# Refining a nanobody against a Flavobacterium DUF4251 domain-containing protein

Target, the DUF4251 domain-containing protein: MKRLIFLLLVSSLTINAQKKSTDISKNIEETTKIYKELFLSKKFQELSNFASPKLIQHLSTKQDLIYLMTELNKNIESQGATLSNITFGDNSKIVSYDKELQCSIPFILEIDTSEKNIYFNSGLALISFDNGKTWLFTFKVDNDNIKNNQILGLNENIIIPERTQKVIIK

Starting nanobody, numbered sequentially along its chain: QVQLQESGGGLVQPGGSLRLSCIASGRTKLLLAMGWFRQVPGKERTFVSGIELWFDSTYYVNSVKGRFTISRDRAKNTVYLQMNSLKPEDTAVYYCAASTTSDGVNYWGQGTQVTVSS

A model of the two together, with the target as the first chain:
Amino acid sequence: MKRLIFLLLVSSLTINAQKKSTDISKNIEETTKIYKELFLSKKFQELSNFASPKLIQHLSTKQDLIYLMTELNKNIESQGATLSNITFGDNSKIVSYDKELQCSIPFILEIDTSEKNIYFNSGLALISFDNGKTWLFTFKVDNDNIKNNQILGLNENIIIPERTQKVIIK
Amino acid sequence: QVQLQESGGGLVQPGGSLRLSCIASGRTKLLLAMGWFRQVPGKERTFVSGIELWFDSTYYVNSVKGRFTISRDRAKNTVYLQMNSLKPEDTAVYYCAASTTSDGVNYWGQGTQVTVSS
Repeated sequence: MKRLIFLLLVSSLTINAQKKSTDISKNIEETTKIYKELFLSKKFQELSNFASPKLIQHLSTKQDLIYLMTELNKNIESQGATLSNITFGDNSKIVSYDKELQCSIPFILEIDTSEKNIYFNSGLALISFDNGKTWLFTFKVDNDNIKNNQILGLNENIIIPERTQKVIIK
Repeated sequence: QVQLQESGGGLVQPGGSLRLSCIASGRTKLLLAMGWFRQVPGKERTFVSGIELWFDSTYYVNSVKGRFTISRDRAKNTVYLQMNSLKPEDTAVYYCAASTTSDGVNYWGQGTQVTVSS
């Protein structure tokens, strides 16, 4: 009797925790689909609405973020290249930090030229202020993980994937 | 406003090596690119090598590919040009360049002389 009741309570708690985690991971997936659409269609003003407050504070203004993304894309295009795709992987373990939920997520950015394909591996940190319903992004602003996380208000265990690239000659 | 400070120029024999450094200071958070141009007296300043600072993509003029390597230290806001197998035709004033715009270079260093004497 007591052992059976304990098993039912443990089972119920496990099921609820797994369902909540699945719902939150689904919200992250939906959010990164929006990020991809806005980024590839070059709607950087709209995309900037998803930037974390600490990222904006670090860059000074939202307009500075919009300017940065706009000029980076123009610079890619001026080299005869096309920013052709971005693919998000699975988010890291979600952690609680200062009433926020936080994780990291890797992505692969594809840049195509007439002569080569460039695959950039990188990542974002994601922050939710509303218990995983909506997610804001930040990107790495310092190579030192400790400094980076202090600047961006991230838990010390959040690791934004390091940048790497692979070039395939056509 | 961005300030660029170059160092590392000098005199070398053909086949020698030099490493140029350029430190950026001031409003560096919005830099898109840094790189190197060179100028022979009486001629226009010409592109040598550049690095896009967001994705670290590197670019070289054909005459220096395989001999020159651009790199950077993000924590120090410093860009390096490692110049190997130097030739007399590499003799020039080398300028550090930086850009906050896709319209081209909008910040220049003072220049450093590189002389390859045969």

All structures and outcomes here come from computation, not from experiment.

## Around the target's Asn75

Trial 1 changes the binder's Glu52 to Asn and Ser57 to Thr, both in CDR2. Glu52 only grazes the target's Leu72 and Asn75, and Ser57 its Phe120 and Gln165. The design ranks better and becomes the current lead. Asn52 hydrogen-bonds to target Asn75, while Thr57 rests against target Ile118. A shorter, neutral amide and an extra methyl group plausibly suit these neighbours, though their contributions cannot be separated.

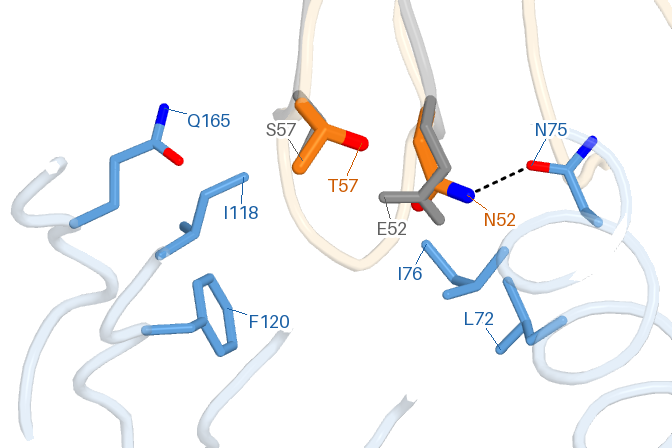
Glu52 to Asn and Ser57 to Thr near target Asn75 and Ile118, with old side chains gray, new ones orange and target residues blue. Dashes in these pictures mark polar contacts in a single prediction; only those that persist from model to model count as bonds in the text.

Trial 2 changes Ala33 to Tyr at a CDR1 position with no consistent target contact. It ranks worse and is dropped. The new ring merely brushes target Asn75, so the bulk seems to add little. Binder Tyr59 gains a hydrogen bond to target Gln79, and the contacts leave the decline unexplained.

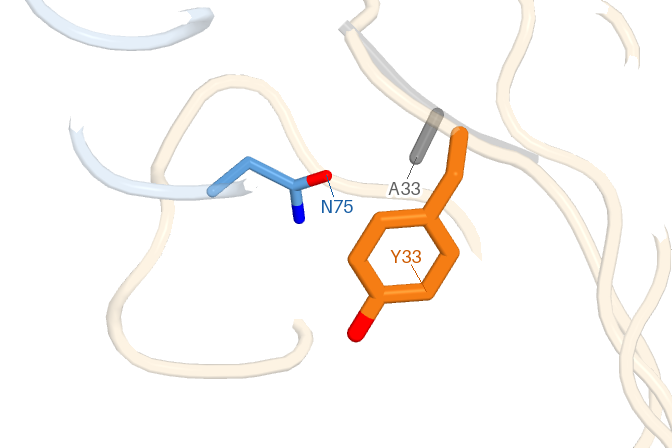
Ala33 to Tyr beside target Asn75.

## The helical face from Asp64 to Asn75

Trial 3 combines Trp54 to Phe with Ser102 to Thr. Trp54, in CDR2, lies against the target's Leu68, Leu72 and Phe139. Ser102, in CDR3, hydrogen-bonds to target Glu71 through both backbone and side chain, and touches target Lys74 and Asn75. The pair ranks far worse and is discarded. No reliable binding arrangement emerges, and either the smaller ring or the added methyl could be responsible.

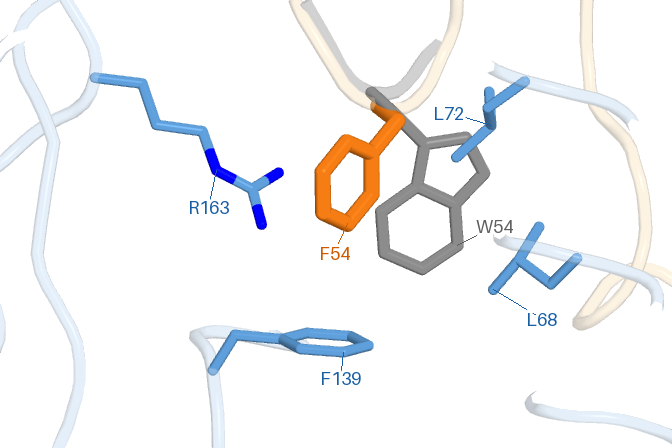
Trp54 to Phe among target Leu68, Leu72, Phe139 and Arg163.

Trial 4 changes Leu30 to Met in CDR1 and Asp56 to Glu in CDR2. Leu30 touches target Asp64, while Asp56 hardly reaches target Gln165. The result ranks better, so both substitutions enter the current lead. Met30 now spans the target's Asp64 and Leu68, as a longer, flexible side chain can. Glu56 makes a backbone hydrogen bond with target Gln165, which may also help.

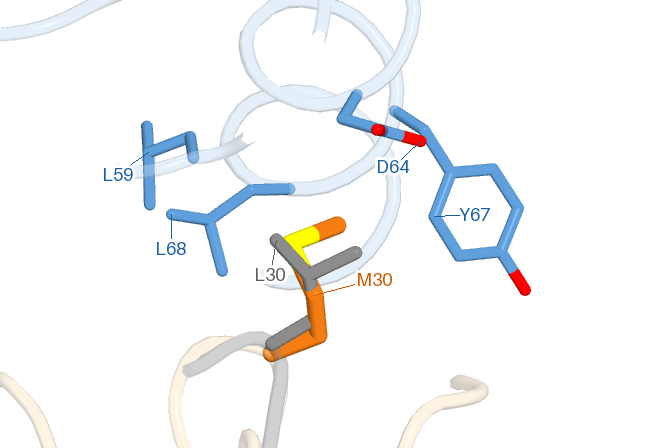
Leu30 to Met near target Leu59, Asp64, Tyr67 and Leu68.

In trial 5, Asn52 to Asp accompanies Thr101 to Leu. The old residues hydrogen-bond to the target's Asn75 and Glu71, respectively. This variant ranks far worse and is set aside. Its placement on the target is too uncertain to read contacts from. Aspartate lacks the amide's hydrogen-bond donor and leucine lacks the hydroxyl, so either polar link may have failed.

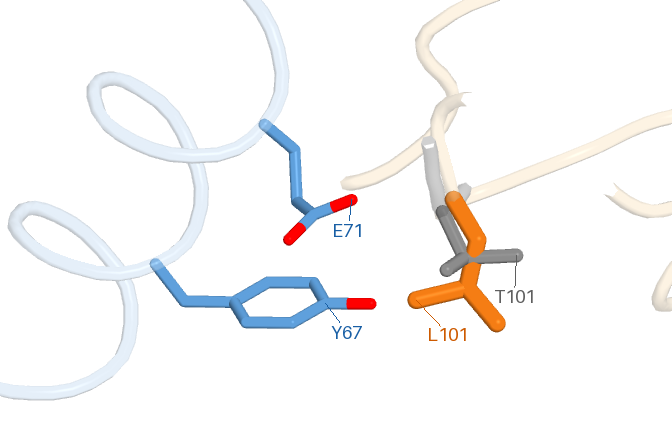
Thr101 to Leu beside target Tyr67 and Glu71.

Trial 6 changes only Trp54 to Leu, at the site facing the target's Leu68, Leu72 and Phe139. It ranks far worse, and the current lead keeps Trp54. Again there is no trustworthy model of the complex. Hydrophobicity alone appears insufficient here, perhaps because leucine lacks the broad, flat surface of an aromatic ring.

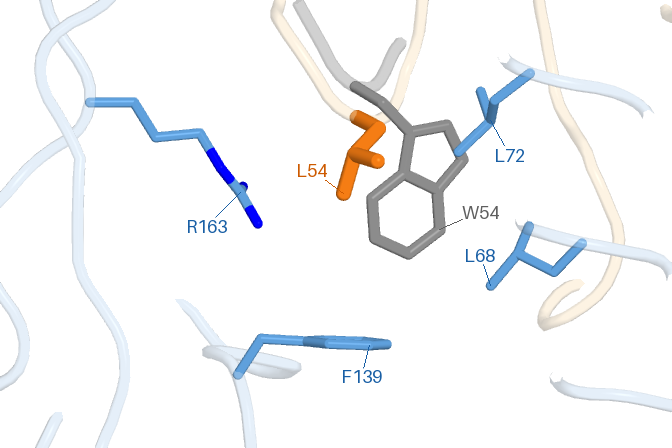
Trp54 to Leu among target Leu68, Leu72, Phe139 and Arg163.

Trial 7 pairs Trp54 to Phe with Ser102 to Tyr, altering the contact with target Leu68, Leu72 and Phe139 along with the hydrogen bonds to target Glu71. The design ranks far worse, and neither substitution is kept. The binder finds no convincing position. Tyrosine may be too large for serine's close approach to the helix, but the change at 54 is also a suspect.

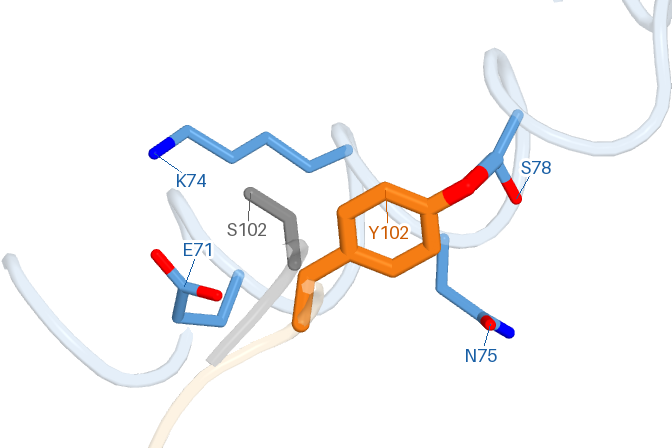
Ser102 to Tyr near target Glu71, Lys74, Asn75 and Ser78.

Trial 8 changes Leu32 to Ile in CDR1, where the leucine sits against the target's Glu71 and Leu72. This ranks better and becomes the current lead. Ile32 keeps both contacts and also reaches target Asn75, while binder Trp54 picks up target Arg163. Since the two side chains are isomers, the gain probably comes from shape, with branching nearer the backbone fitting the helix more closely.

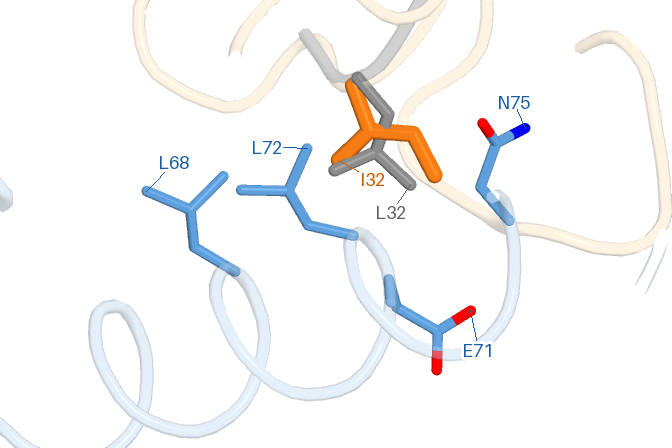
Leu32 to Ile against target Leu68, Glu71, Leu72 and Asn75.

## The hydrophobic patch under CDR2

Trial 9 makes the substitutions Phe55 to Val and Thr100 to Leu. Phe55 nestles among the target's Ile76, Leu83, Leu109, Ile111 and Phe120, with a backbone hydrogen bond to its Gln165. Thr100 has a backbone hydrogen bond with target Tyr67. Together they rank far worse and are abandoned. Leu100 preserves its bond, but Val55 loses target Leu83, Leu109 and Gln165. Binder Trp54 also trades target Phe139 and Arg163 for Phe39. An underfilled pocket is the likelier cause, though it is not tested alone.

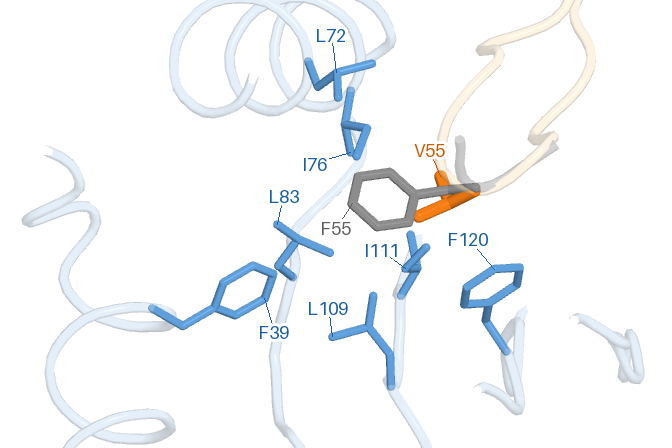
Phe55 to Val among target Ile76, Leu83, Leu109, Ile111 and Phe120.

Trial 10 changes Phe55 to Trp in that same pocket, and Tyr59 to Leu where the binder touches target Gln79. The design ranks about the same, so the current lead stays. Trp55 retains all its partners except target Leu83, while Leu59 only skims Gln79. Binder Thr57 gains hydrogen bonds to Gln79 but leaves target Ile118, and the binder's Trp54 and Glu56 lose target Arg163 and Gln165, respectively. The pocket seems to accept a larger ring, with gains and losses roughly cancelling.

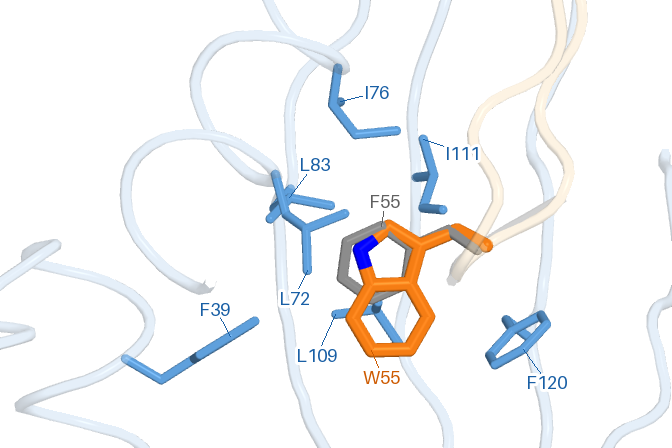
Phe55 to Trp among target Ile76, Leu83, Leu109, Ile111 and Phe120.

Trial 11 introduces Leu53 to Glu and Trp54 to Arg. Leu53 has only a glancing contact with target Arg163, and Trp54 now meets the target's Leu72, Phe139 and Arg163. The charged pair ranks far worse and is not kept. No credible complex is predicted. Arg54 would bring a positive charge to a largely nonpolar site next to another arginine, which could outweigh any attraction from Glu53.

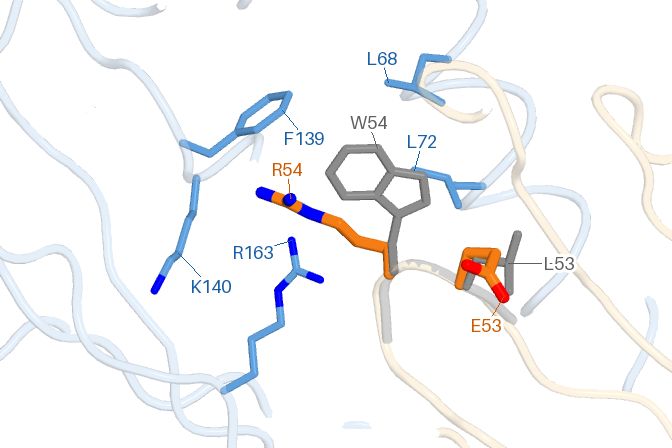
Leu53 to Glu and Trp54 to Arg near target Leu72, Phe139, Lys140 and Arg163.

Trial 12 changes Asn52 to Glu and Trp54 to Phe. Asn52 hydrogen-bonds to target Asn75, while Trp54 leans on the target's Leu72, Phe139 and Arg163. The combination ranks far worse, leaving the current lead unchanged. Phe54 keeps all three contacts, and binder Arg27 gains a salt bridge with target Asp64. Glu52, however, loses the hydrogen bond and lies against target Leu72 and Ile76. A charge on that nonpolar surface is a plausible cost, though the smaller ring may contribute.

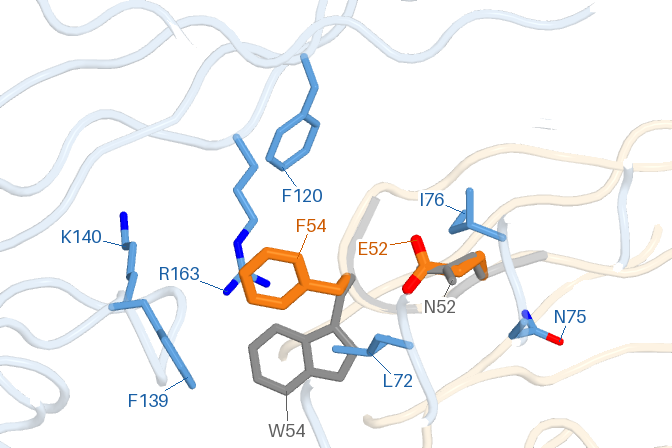
Asn52 to Glu and Trp54 to Phe near target Leu72, Asn75, Ile76, Phe139 and Arg163.

Trial 13 combines Trp54 to Phe with Thr57 to Tyr. Trp54 contacts the target's Leu72, Phe139 and Arg163, and Thr57 its Ile76, Ile111 and Ile118. This design ranks better and takes over as the current lead. Phe54 holds Leu72 and Phe139, while Tyr57 spreads across the target's Ile76, Gln79, Ala81, Thr113 and Ile118. Binder Asn52 gains a hydrogen bond to the backbone of target Leu72, and binder Tyr59 one to target Asn75, although Phe55 loses its bond to target Gln165. The tyrosine's wider coverage may be what makes Phe54 workable, but neither substitution is tested alone.

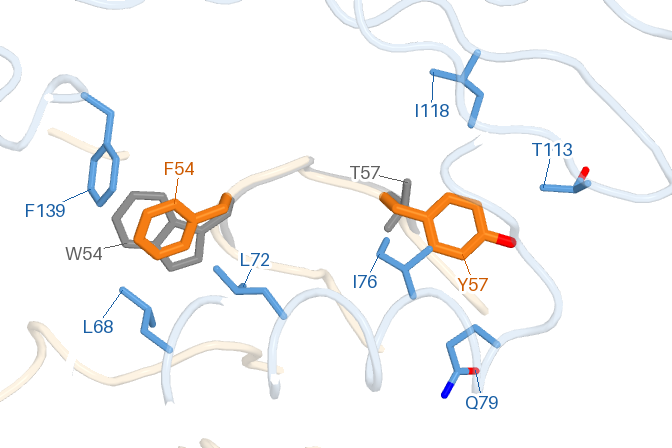
Trp54 to Phe and Thr57 to Tyr near target Leu72, Ile76, Gln79, Thr113, Ile118 and Phe139.

## The loops along the target's helices

Trial 14 changes Ile32 to Val and Ser102 to Thr. Ile32 rests on the target's Glu71 and Leu72, and Ser102 hydrogen-bonds to Glu71 while touching target Lys74 and Asn75. Conservative as they are, the substitutions rank far worse and are dropped. The binder is modelled in a different position, with Val32 grazing the target's Lys116, Ile118, Gln165 and Val167, and Thr102 against Gln165. Both have left the helix, suggesting that at least one site needs a precise fit.

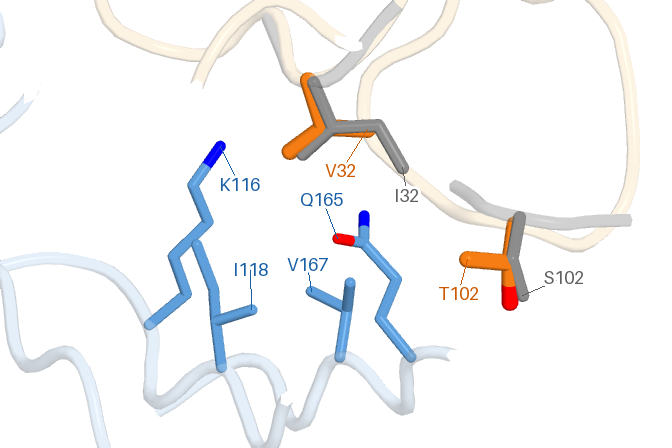
Ile32 to Val and Ser102 to Thr, with the old binder superimposed on the new pose, near target Lys116, Ile118, Gln165 and Val167.

Trial 15 changes Met30 to Leu and Tyr57 to Thr. Met30 touches the target's Asp64 and Leu68, and Tyr57 covers the patch around its Ile76 and Ile118. The variant ranks far worse, so Met30 and Tyr57 remain. Leu30 reaches only Asp64 and Thr57 only Ile76. Binder Tyr59 loses its bond to target Asn75, while binder Glu56 gains a salt bridge with target Arg163. Reduced packing probably explains the drop, consistent with Phe54 needing support from Tyr57.

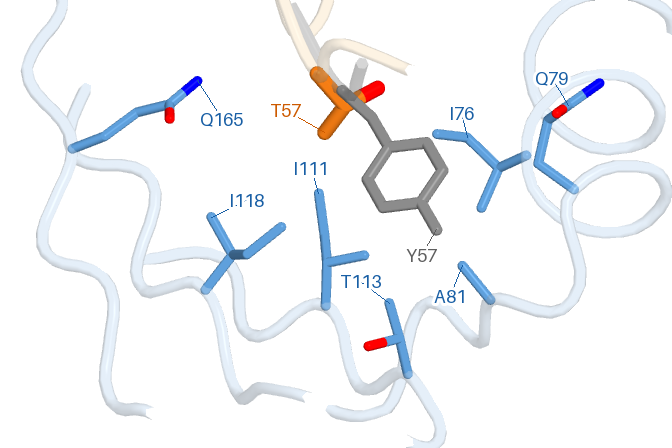
Tyr57 to Thr near target Ile76, Gln79, Ala81, Thr113 and Ile118.

Trial 16 changes Lys29 to Asn and Met30 to Phe in CDR1. Lys29 hydrogen-bonds to the backbone of target His58, and Met30 lies across the target's Asp64 and Leu68. The pair ranks far worse and is discarded. Asn29 loses the bond, Phe30 swaps Leu68 for target Leu59, and binder Thr101 no longer bonds to target Glu71. A shorter donor, a rigid ring or both may unsettle this end of the interface.

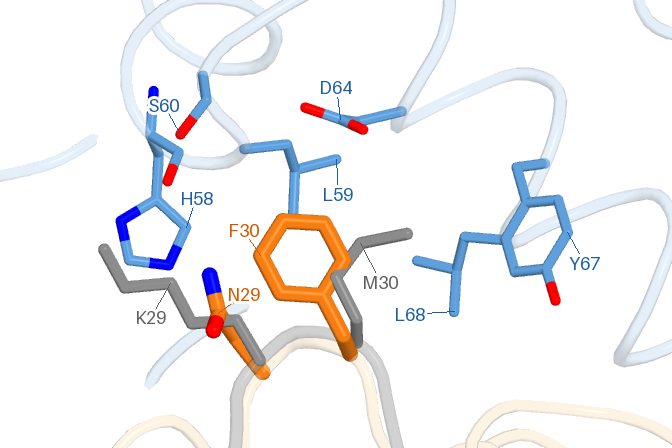
Lys29 to Asn and Met30 to Phe near target His58, Leu59, Asp64 and Leu68.

Trial 17 changes Asn52 to Gln. The asparagine hydrogen-bonds to target Asn75 and to the backbone of target Leu72, and touches target Ile76. Glutamine ranks far worse, and the current lead stands. Gln52 makes neither bond and only rests against Leu72, while binder Tyr57 loses Ile76. One extra methylene apparently moves the amide out of position.

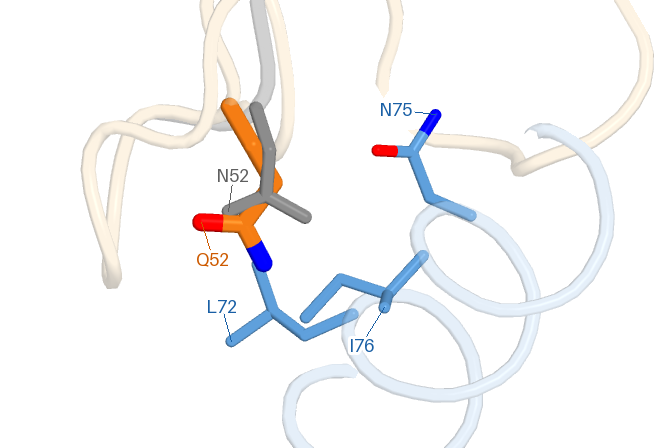
Asn52 to Gln beside target Leu72, Asn75 and Ile76.

## What this target wants from a binder

The best design comes from trial 13 and ranks far better than the start, with a confidently predicted interface. It carries Leu30 to Met, Leu32 to Ile, Glu52 to Asn, Trp54 to Phe, Asp56 to Glu and Ser57 to Tyr.

Final nanobody: QVQLQESGGGLVQPGGSLRLSCIASGRTKMLIAMGWFRQVPGKERTFVSGINLFFEYTYYVNSVKGRFTISRDRAKNTVYLQMNSLKPEDTAVYYCAASTTSDGVNYWGQGTQVTVSS

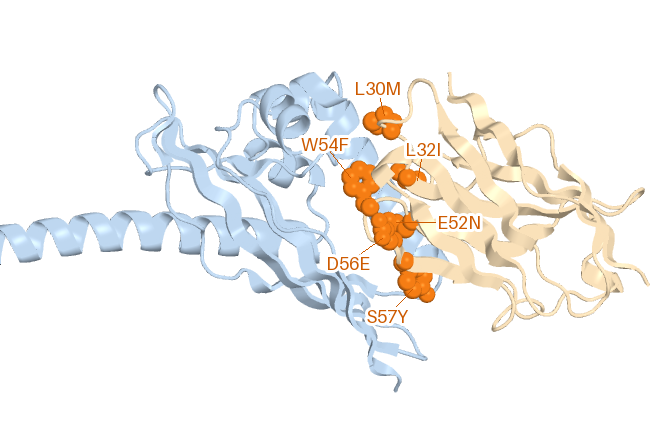
The whole final complex, with the target pale blue, the binder pale orange and side chains that differ from the start as orange spheres.

The predictions favor an aromatic cluster in CDR2. Binder position 54 wants a ring against target Leu72 and Phe139, with Phe succeeding only alongside Tyr57. Position 55 suits Phe, and seemingly tolerates Trp, in the pocket around target Ile76, Leu109 and Phe120. Tyr57 extends this coverage to target Ile118.

Along the helical face, the predictions favor flexible Met30 over target Asp64 and Leu68, and branched Ile32 over Glu71 and Leu72. They also favor precisely sized polar residues: Asn52 for target Asn75 and the Leu72 backbone, Thr101 and Ser102 for target Glu71, and Lys29 for the His58 backbone. The clearest things to avoid are Leu at 54, Gln at 52 and Tyr at 33. Paired substitutions also argue, less firmly, against charges at 52 or 54, a small side chain at 55 and added bulk at 102.